The target was an ACT domain-containing protein from Parapontixanthobacter aurantiacus, with the sequence: MIAEMAPVLSRTHYVFAETKDDRLLTRAFDQAFAVIREDEATTLVLPIVGAGKLGIDTKELVEFARIILSVHSDLEGVGLTAAVSTELARCGIACNVIAASRHDHIFVPACAAEEAVERLEQLAKDWGRD

The starting binder was a 125-residue nanobody (VHH): QVQLQESGGGLVQAGGSLRLSCAASGRTKYFPEMGWFRKAPGKEREFVAAINYNGDKIYYADSVKGRFAFSRDNAKNTVYLQMNSLKPEDTAVYYCVAIQYMTKFSTEEEKFDYWGQGTQVTVSS

The two are predicted to dock like this:
Amino acid sequence: MIAEMAPVLSRTHYVFAETKDDRLLTRAFDQAFAVIREDEATTLVLPIVGAGKLGIDTKELVEFARIILSVHSDLEGVGLTAAVSTELARCGIACNVIAASRHDHIFVPACAAEEAVERLEQLAKDWGRD
Amino acid sequence: QVQLQESGGGLVQAGGSLRLSCAASGRTKYFPEMGWFRKAPGKEREFVAAINYNGDKIYYADSVKGRFAFSRDNAKNTVYLQMNSLKPEDTAVYYCVAIQYMTKFSTEEEKFDYWGQGTQVTVSS
């Protein structure tokens, strides 16, 4: 199951922008990768270029890379997020996981993206030998 | 486990310069933000400076802007605070700080995950 994952690094960088502004939320909806509503505010996961076009000040925001995991069937879901997050933590790479219907999306600081992909590829290889 | 080790503190006369260093060790190679706070006797801890991973975004407290220069060397996992035109008011223990995970840069002390032991800077009149 983990051995069958195929990490793919997106070329797009993202920011996690927080807002309470309903007008911004409406304007951002079509560009947002994800919209996460919390009691305090809404988080917009946006391509950094798109955030800039919306007038969001990205200078204070961390750039994230997105790694897309190719996973099949619900039977492969148990433990995958834990294994991925544990491996990245062992490497000192912080991550955020957004599990969607078709893929898990792993967000890491852009500066760590190449190593994160390498480590996840190695994780898949090592898991398959057992 | 992450450890932050400051160095470069000491005694200097007003108008002088010091360069603080902070070396990070442990498993974590990637800190989106590193920074400095300082604590003077009788005052609350205050933000001094912060720098992003690439070193191209740097924030300074108003009290040090124009006098302090912050930089980072990711190959050595080390940050440097060049402190020029030092004043007696700069006398404090300076703490290196880091955040391992964040979506936004911060100057609020409760947001920083890792703290060094501190290094004393004393500026005499």
């Amino acid at each position: 199951m983990i051995a069958e994952m195929a990490p793919v690094l997106s070329r797009t960088h993202y920011v996690f922008a927080e807002t309470k502004d309903d007008r911004l939320l409406t304007r951002a909806f079509d560009q947002a990768f994800a919209v996460i509503r919390e009691d305090e505010a809404t988080t917009l996961v946006l391509p950094i270029v798109g955030a800039g076009k919306l007038g969001i000040d990205t200078k204070e925001l961390v750039e994230f890379a997105r790694i897309i995991l190719s996973v099949h069937s619900d039977l492969e879901g148990v433990g995958l997020t834990a294994a991925v997050s544990t491996e990245l933590a062992r490497c000192g790479i912080a991550c955020n996981v957004i599990a969607a219907s078709r893929h898990d999306h792993i967000f890491v600081p852009a500066c760590a993206a190449e190593e994160a992909v390498e480590r996840l590829e190695q994780l898949a290889k090592d898991w398959g030998r057992d | 486990q992450v450890q932050l080790q400051e160095s470069g503190g000491g005694l200097v006369q007003a108008g002088g310069s010091l360069r603080l260093s902070c070396a990070a060790s442990g498993r974590t190679k990637y800190f989106p933000e590193m920074g400095w706070f300082r604590k003077a006797p009788g005052k609350e801890r205050e933000f001094v400076a912060a720098i992003n991973y690439n070193g191209d975004k740097i924030y300074y407290a108003d009290s040090v802007k124009g006098r302090f220069a912050f930089s980072r060397d990711n190959a050595k996992n080390t940050v440097y605070l060049q402190m020029n035109s030092l004043k007696p008011e700069d006398t404090a223990v300076y703490y290196c700080v880091a955040i391992q995970y964040m979506t936004k840069f911060s100057t609020e002390e409760e947001k920083f995950d890792y703290w060094g032991q501190g290094t004393q800077v004393t500026v005499s009149s």

The site comprised target residues Lys59 to Phe64, nearby Phe16, and the stretches from Ala89 to Asn96 and Pro109 to Glu115. All three of the nanobody's binding loops, CDR1 to CDR3, reached this surface. Residues are numbered sequentially along each chain, not by an antibody scheme. All structures and outcomes were computational predictions, and none was measured.

## Variant 1: K29Y + Y59H

The pair K29Y + Y59H scored below the starting design. Binder Lys29 in CDR1 had formed a salt bridge with target Glu115, while binder Tyr59 in CDR2 had rested against target Glu60 and hydrogen-bonded to the backbone of target Lys59. The variant could not be placed reliably on the target, and the effects of the two swaps could not be separated.

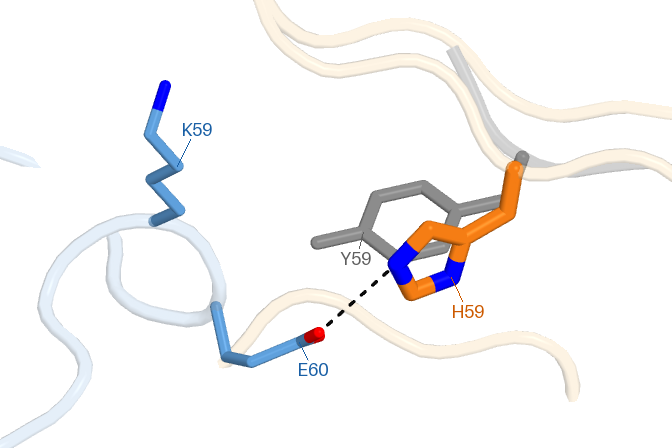
The Y59H swap beside target Lys59 and Glu60, with the old side chain in gray, the new one in orange and target residues in blue. In every panel, a dashed line is a polar contact in that particular model; only those that persist from model to model count as bonds in the text.

## Variant 2: K104L

K104L was predicted to be deleterious. In CDR3, binder Lys104 had lain against target Glu60 and Leu61, forming a salt bridge with the glutamate. Leucine offers hydrocarbon surface without charge, which may have suited this acidic neighbourhood less well, although no dependable pose emerged to show its contacts.

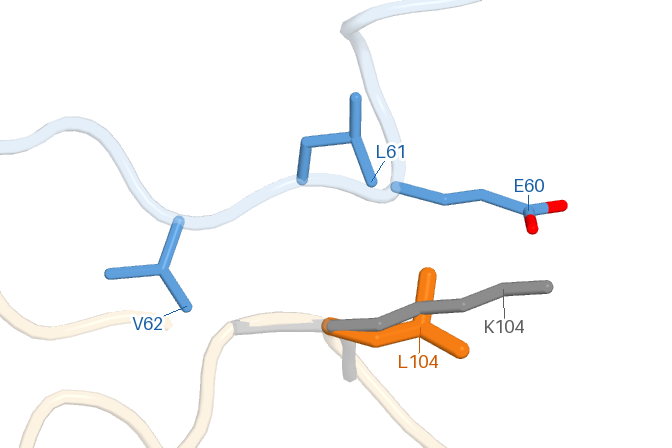
The K104L swap with target Glu60, Leu61 and Val62.

## Variant 3: Y101Q

Y101Q was predicted to be neutral, and the starting design was retained. Binder Tyr101 in CDR3 had contacted target Phe64 and Ala94 and hydrogen-bonded to Asn96. Glutamine gave up Phe64, kept the other interactions and added a hydrogen bond to the backbone of target Cys95. The new polar contact plausibly offset the lost aromatic one.

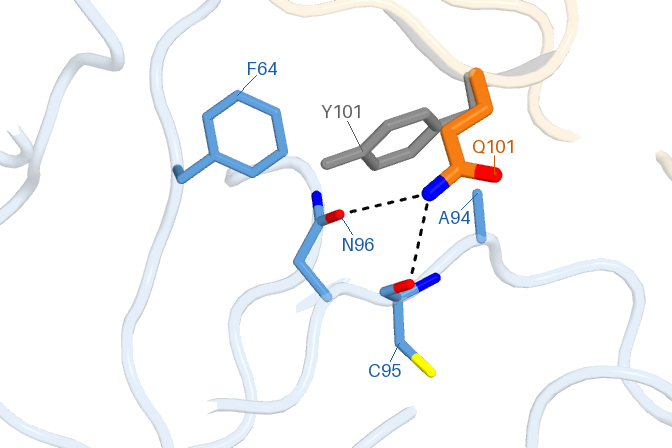
The Y101Q swap among target Phe64, Ala94, Cys95 and Asn96.

## Variant 4: T28R + P32R

Together, T28R + P32R were expected to hurt binding. In CDR1, binder Thr28 had only grazed target Gly92, whereas binder Pro32 had nestled against target Val62 and Pro109. A long, charged arginine seemed a poor match for that nonpolar spot, but the modelled complex was uncertain and neither swap was tested alone.

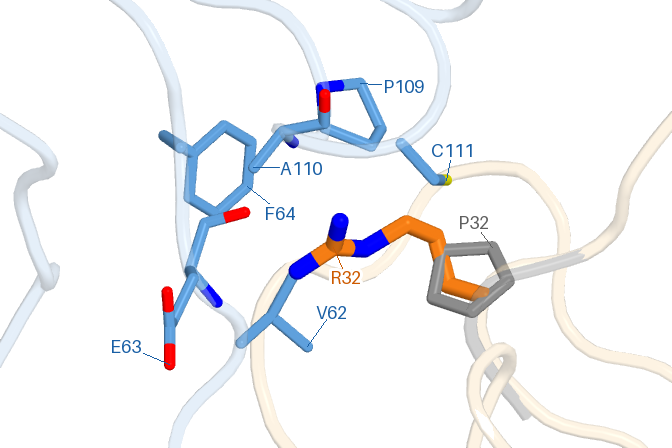
The P32R swap, laid onto the earlier design's pose, near target Val62 to Phe64 and Pro109 to Cys111.

## Variant 5: T103G

T103G scored below the starting design. Binder Thr103 in CDR3 had set its side chain against target Phe16 and Phe64 and made a backbone-to-backbone hydrogen bond with target Val62. The variant yielded no trustworthy pose. Glycine removes the side chain and loosens the backbone, so it may have undermined both kinds of interaction.

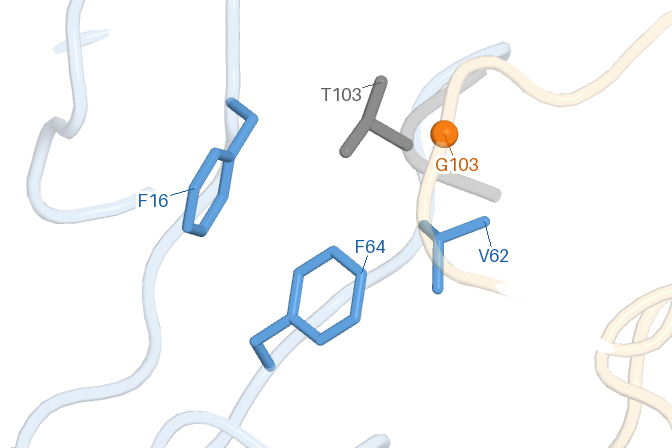
The T103G swap with target Phe16, Val62 and Phe64.

## Variant 6: T103F

T103F was predicted to be beneficial and became the best design so far. Binder Phe103 kept the same partners as threonine, meeting target Phe16 and Phe64 and preserving the backbone hydrogen bond to Val62. The gain probably came from the larger, wholly nonpolar side chain covering the target's aromatic rings more fully.

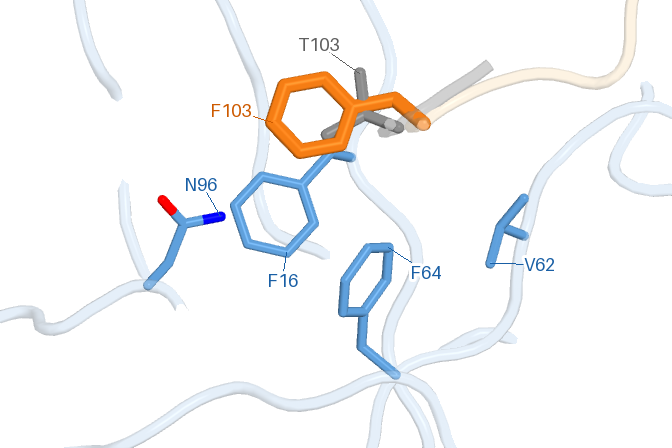
The T103F swap with target Phe16, Val62, Phe64 and Asn96.

## Variant 7: Y53W + M102A

Added to T103F, Y53W + M102A scored far above the best design so far, and both swaps were carried forward. Binder Trp53 in CDR2 leaned on target Cys111, as tyrosine had. In CDR3, Met102 had pressed against target Val62, whereas alanine only brushed Val62 and Phe64. Binder Pro32 gained contact with target Cys111, and binder Lys104 no longer rested on target Glu60.

A broader ring at 53 or reduced crowding at 102 may have let the loops settle better. These modest contact changes did not explain the size of the gain, and neither swap could be credited alone.

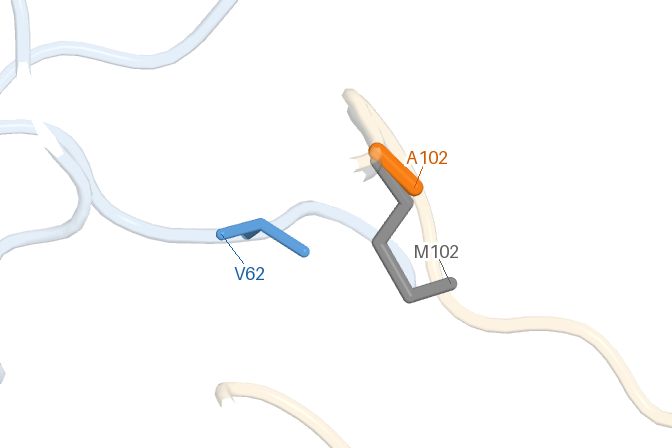
The M102A swap beside target Val62.

## Variant 8: N54R + F112Y

N54R + F112Y was expected to hurt relative to the best design so far. Neither binder position had touched the target consistently, and Tyr112 in CDR3 still did not. In CDR2, Arg54 formed a salt bridge with target Glu63, and Trp53 reached target Ala110. However, binder Lys29 lost its salt bridge to target Glu115, and binder Pro32 and Phe105 parted from target Cys111 and Leu61, respectively. These losses may have outweighed the new ion pair.

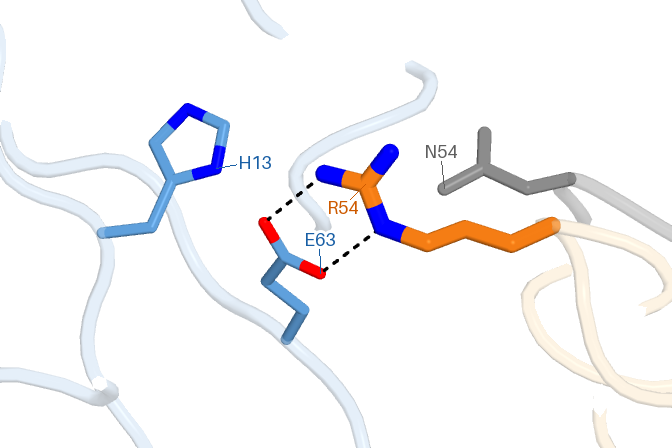
The N54R swap with target His13 and Glu63.

## Variant 9: N54R + Q100R

The combination N54R + Q100R was predicted to be deleterious. Binder Arg54 again paired with target Glu63. In CDR3, Gln100 had hydrogen-bonded to the backbone of target Gly92, while arginine merely lay against that residue. Binder Thr28 and Tyr101 gained contacts with target Gly92 and Pro109, respectively. Meanwhile CDR1 lost the Lys29 salt bridge, the Tyr30 contact with target Ile93 and the Pro32 contact with target Cys111, suggesting a less well seated loop.

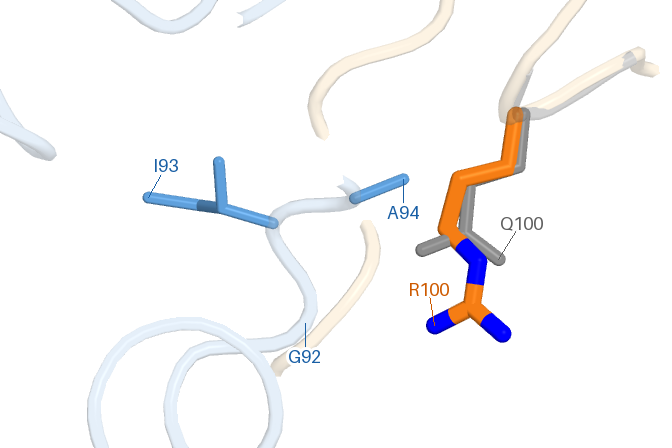
The Q100R swap with target Gly92, Ile93 and Ala94.

## Variant 10: N54R

On its own, N54R scored below the best design so far. Where asparagine had made no lasting contact, binder Arg54 bridged to target Glu63. Binder Lys57 also gained a salt bridge, and Tyr59 a hydrogen bond, with target Glu60. Yet binder Phe105 came away from target Leu61 and Val62. In every variant containing it, Arg54 accompanied lost nonpolar contacts elsewhere, which the added charge pairing apparently could not repay.

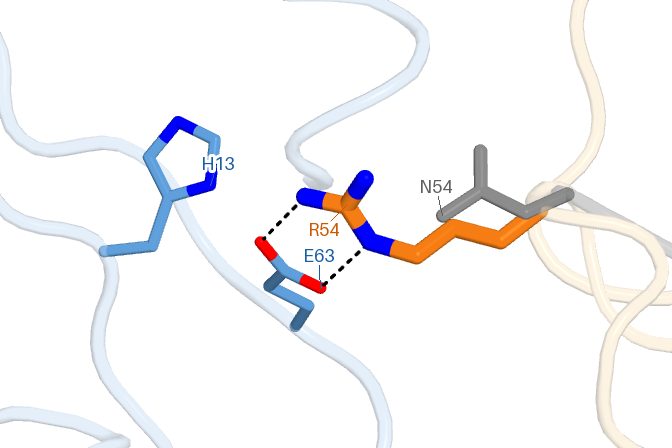
The N54R swap beside target His13 and Glu63.

## Variant 11: Y101G

Y101G was expected to hurt binding. Binder glycine only skimmed target Ala94, giving up the tyrosine's contact with Phe64 and its hydrogen bond to Asn96. Binder Thr28 and Phe103 picked up target Gly92 and Asn96, respectively, but the binder lost its Lys29 salt bridge and the Pro32 contact with target Cys111. Taken with the neutral glutamine swap, this suggested that position 101 needed a substantial side chain, though not necessarily a ring.

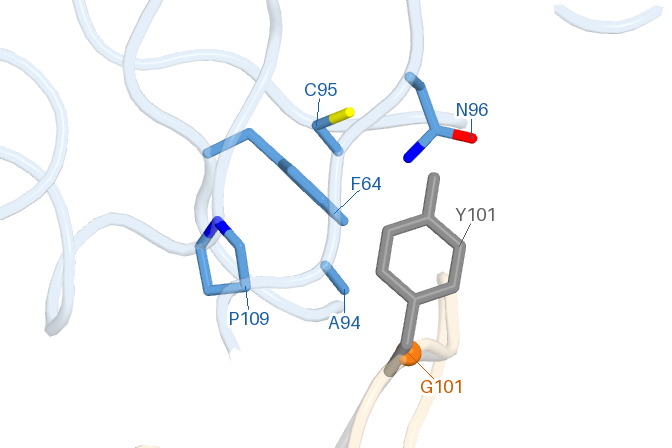
The Y101G swap among target Phe64, Ala94, Cys95, Asn96 and Pro109.

## Variant 12: Y59D

Y59D was expected to help and was incorporated into the best design so far. By this stage binder Tyr59 made only glancing contact with target Lys59 and Glu60. Aspartate placed a negative charge near Glu60, which is ordinarily unfavourable, but binder Lys57 now lay against that glutamate and formed a salt bridge with it. Removing the bulky ring may have allowed this pairing at a tolerable electrostatic cost.

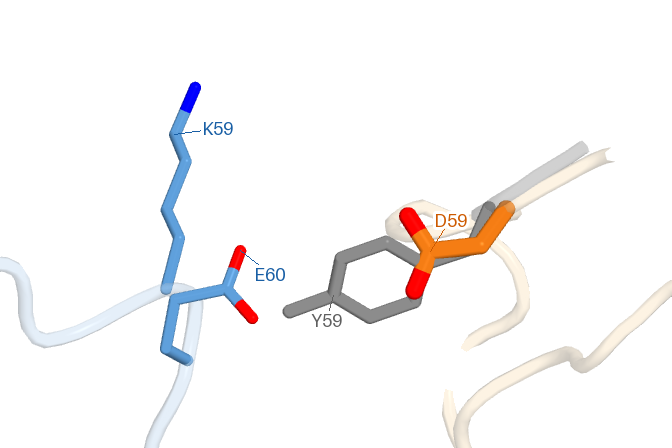
The Y59D swap with target Lys59 and Glu60.

## Variant 13: Y30N

Y30N scored below the design carrying Y59D. Binder Tyr30 in CDR1 had spanned target Ile93, Cys111, Ala112 and Glu115, hydrogen-bonding to the last. Asparagine reached only Cys111, with a hydrogen bond to its backbone. The binder's Lys29 salt bridge and the Pro32 contact with target Pro109 also disappeared.

In exchange, binder Arg27 met target Cys91, binder Asn54 hydrogen-bonded to target Glu63, and binder Asp59 was no longer close to target Glu60. These changes seemingly could not replace the ring's broad coverage.

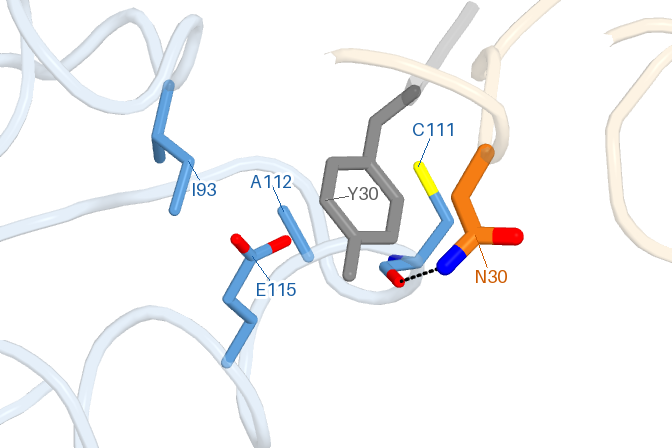
The Y30N swap among target Ile93, Cys111, Ala112 and Glu115.

## Variant 14: K104L

Made this time in the design carrying Y59D, K104L was predicted to be deleterious. Binder Lys104 no longer had a salt bridge to lose, and leucine touched target Leu61 just as lysine had. Neighbouring binder Phe105, however, lost its contacts with target Leu61 and Val62. Lysine may therefore have mattered in both backgrounds by supporting the local arrangement of CDR3.

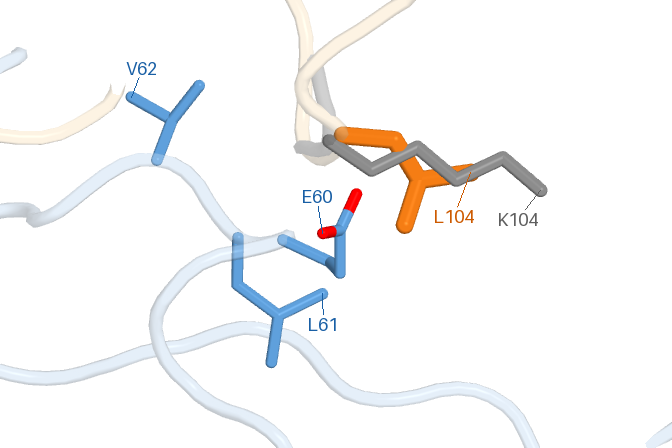
The K104L swap beside target Glu60, Leu61 and Val62.

## Variant 15: A102K + F105P

A102K + F105P scored far below the best design so far. Binder Ala102 had lightly touched target Val62 and Phe64, while binder Phe105 had covered target Glu60, Leu61 and Val62 and made a backbone-to-backbone hydrogen bond with Glu60. No reliable complex was obtained. Proline lacks both the aromatic ring and a backbone amide hydrogen, and lysine brings charge to a nonpolar spot, so either swap could have contributed.

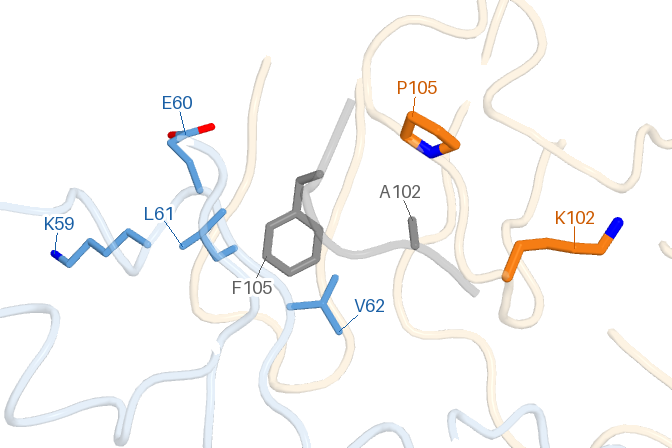
The F105P and A102K swaps, laid onto the earlier design's pose, with target Lys59, Glu60, Leu61 and Val62.

## The final design and the target's preferences

The best design overall was variant 12, carrying Y53W + Y59D + M102A + T103F. It scored far above the start, and its interface was predicted with confidence.

Its sequence was: QVQLQESGGGLVQAGGSLRLSCAASGRTKYFPEMGWFRKAPGKEREFVAAINWNGDKIDYADSVKGRFAFSRDNAKNTVYLQMNSLKPEDTAVYYCVAIQYAFKFSTEEEKFDYWGQGTQVTVSS

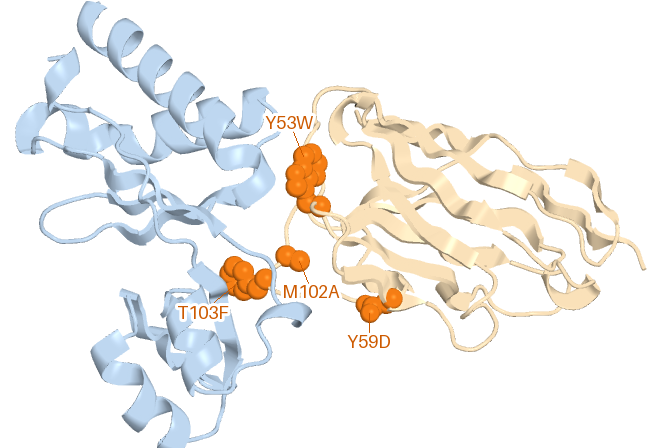
The final complex, with the target in pale blue, the binder in pale orange and side chains that differ from the start as orange spheres.

The predictions favoured a binder that laid aromatic side chains over the target's nonpolar surface while pairing its CDR3 backbone with target Glu60 and Val62. Binder Phe103 covered target Phe16 and Phe64, binder Phe105 lay along target Glu60 to Val62, and binder Tyr30 linked target Ile93 to the helix bearing Cys111 and Glu115. Position 101 accepted tyrosine or glutamine, and tryptophan at 53 with a small alanine at 102 was favoured as a pair. Around these, binder Lys29 and Lys57 met target Glu115 and Glu60, aspartate was preferred to tyrosine at 59, and lysine to leucine at 104.

The predictions argued against glycine at binder positions 101 and 103, asparagine at 30 and arginine at 54. Arginine at 32, lysine at 102 and proline at 105 also looked unfavourable, though each was seen only alongside another swap. A new salt bridge accompanied a predicted gain only when the existing nonpolar contacts survived.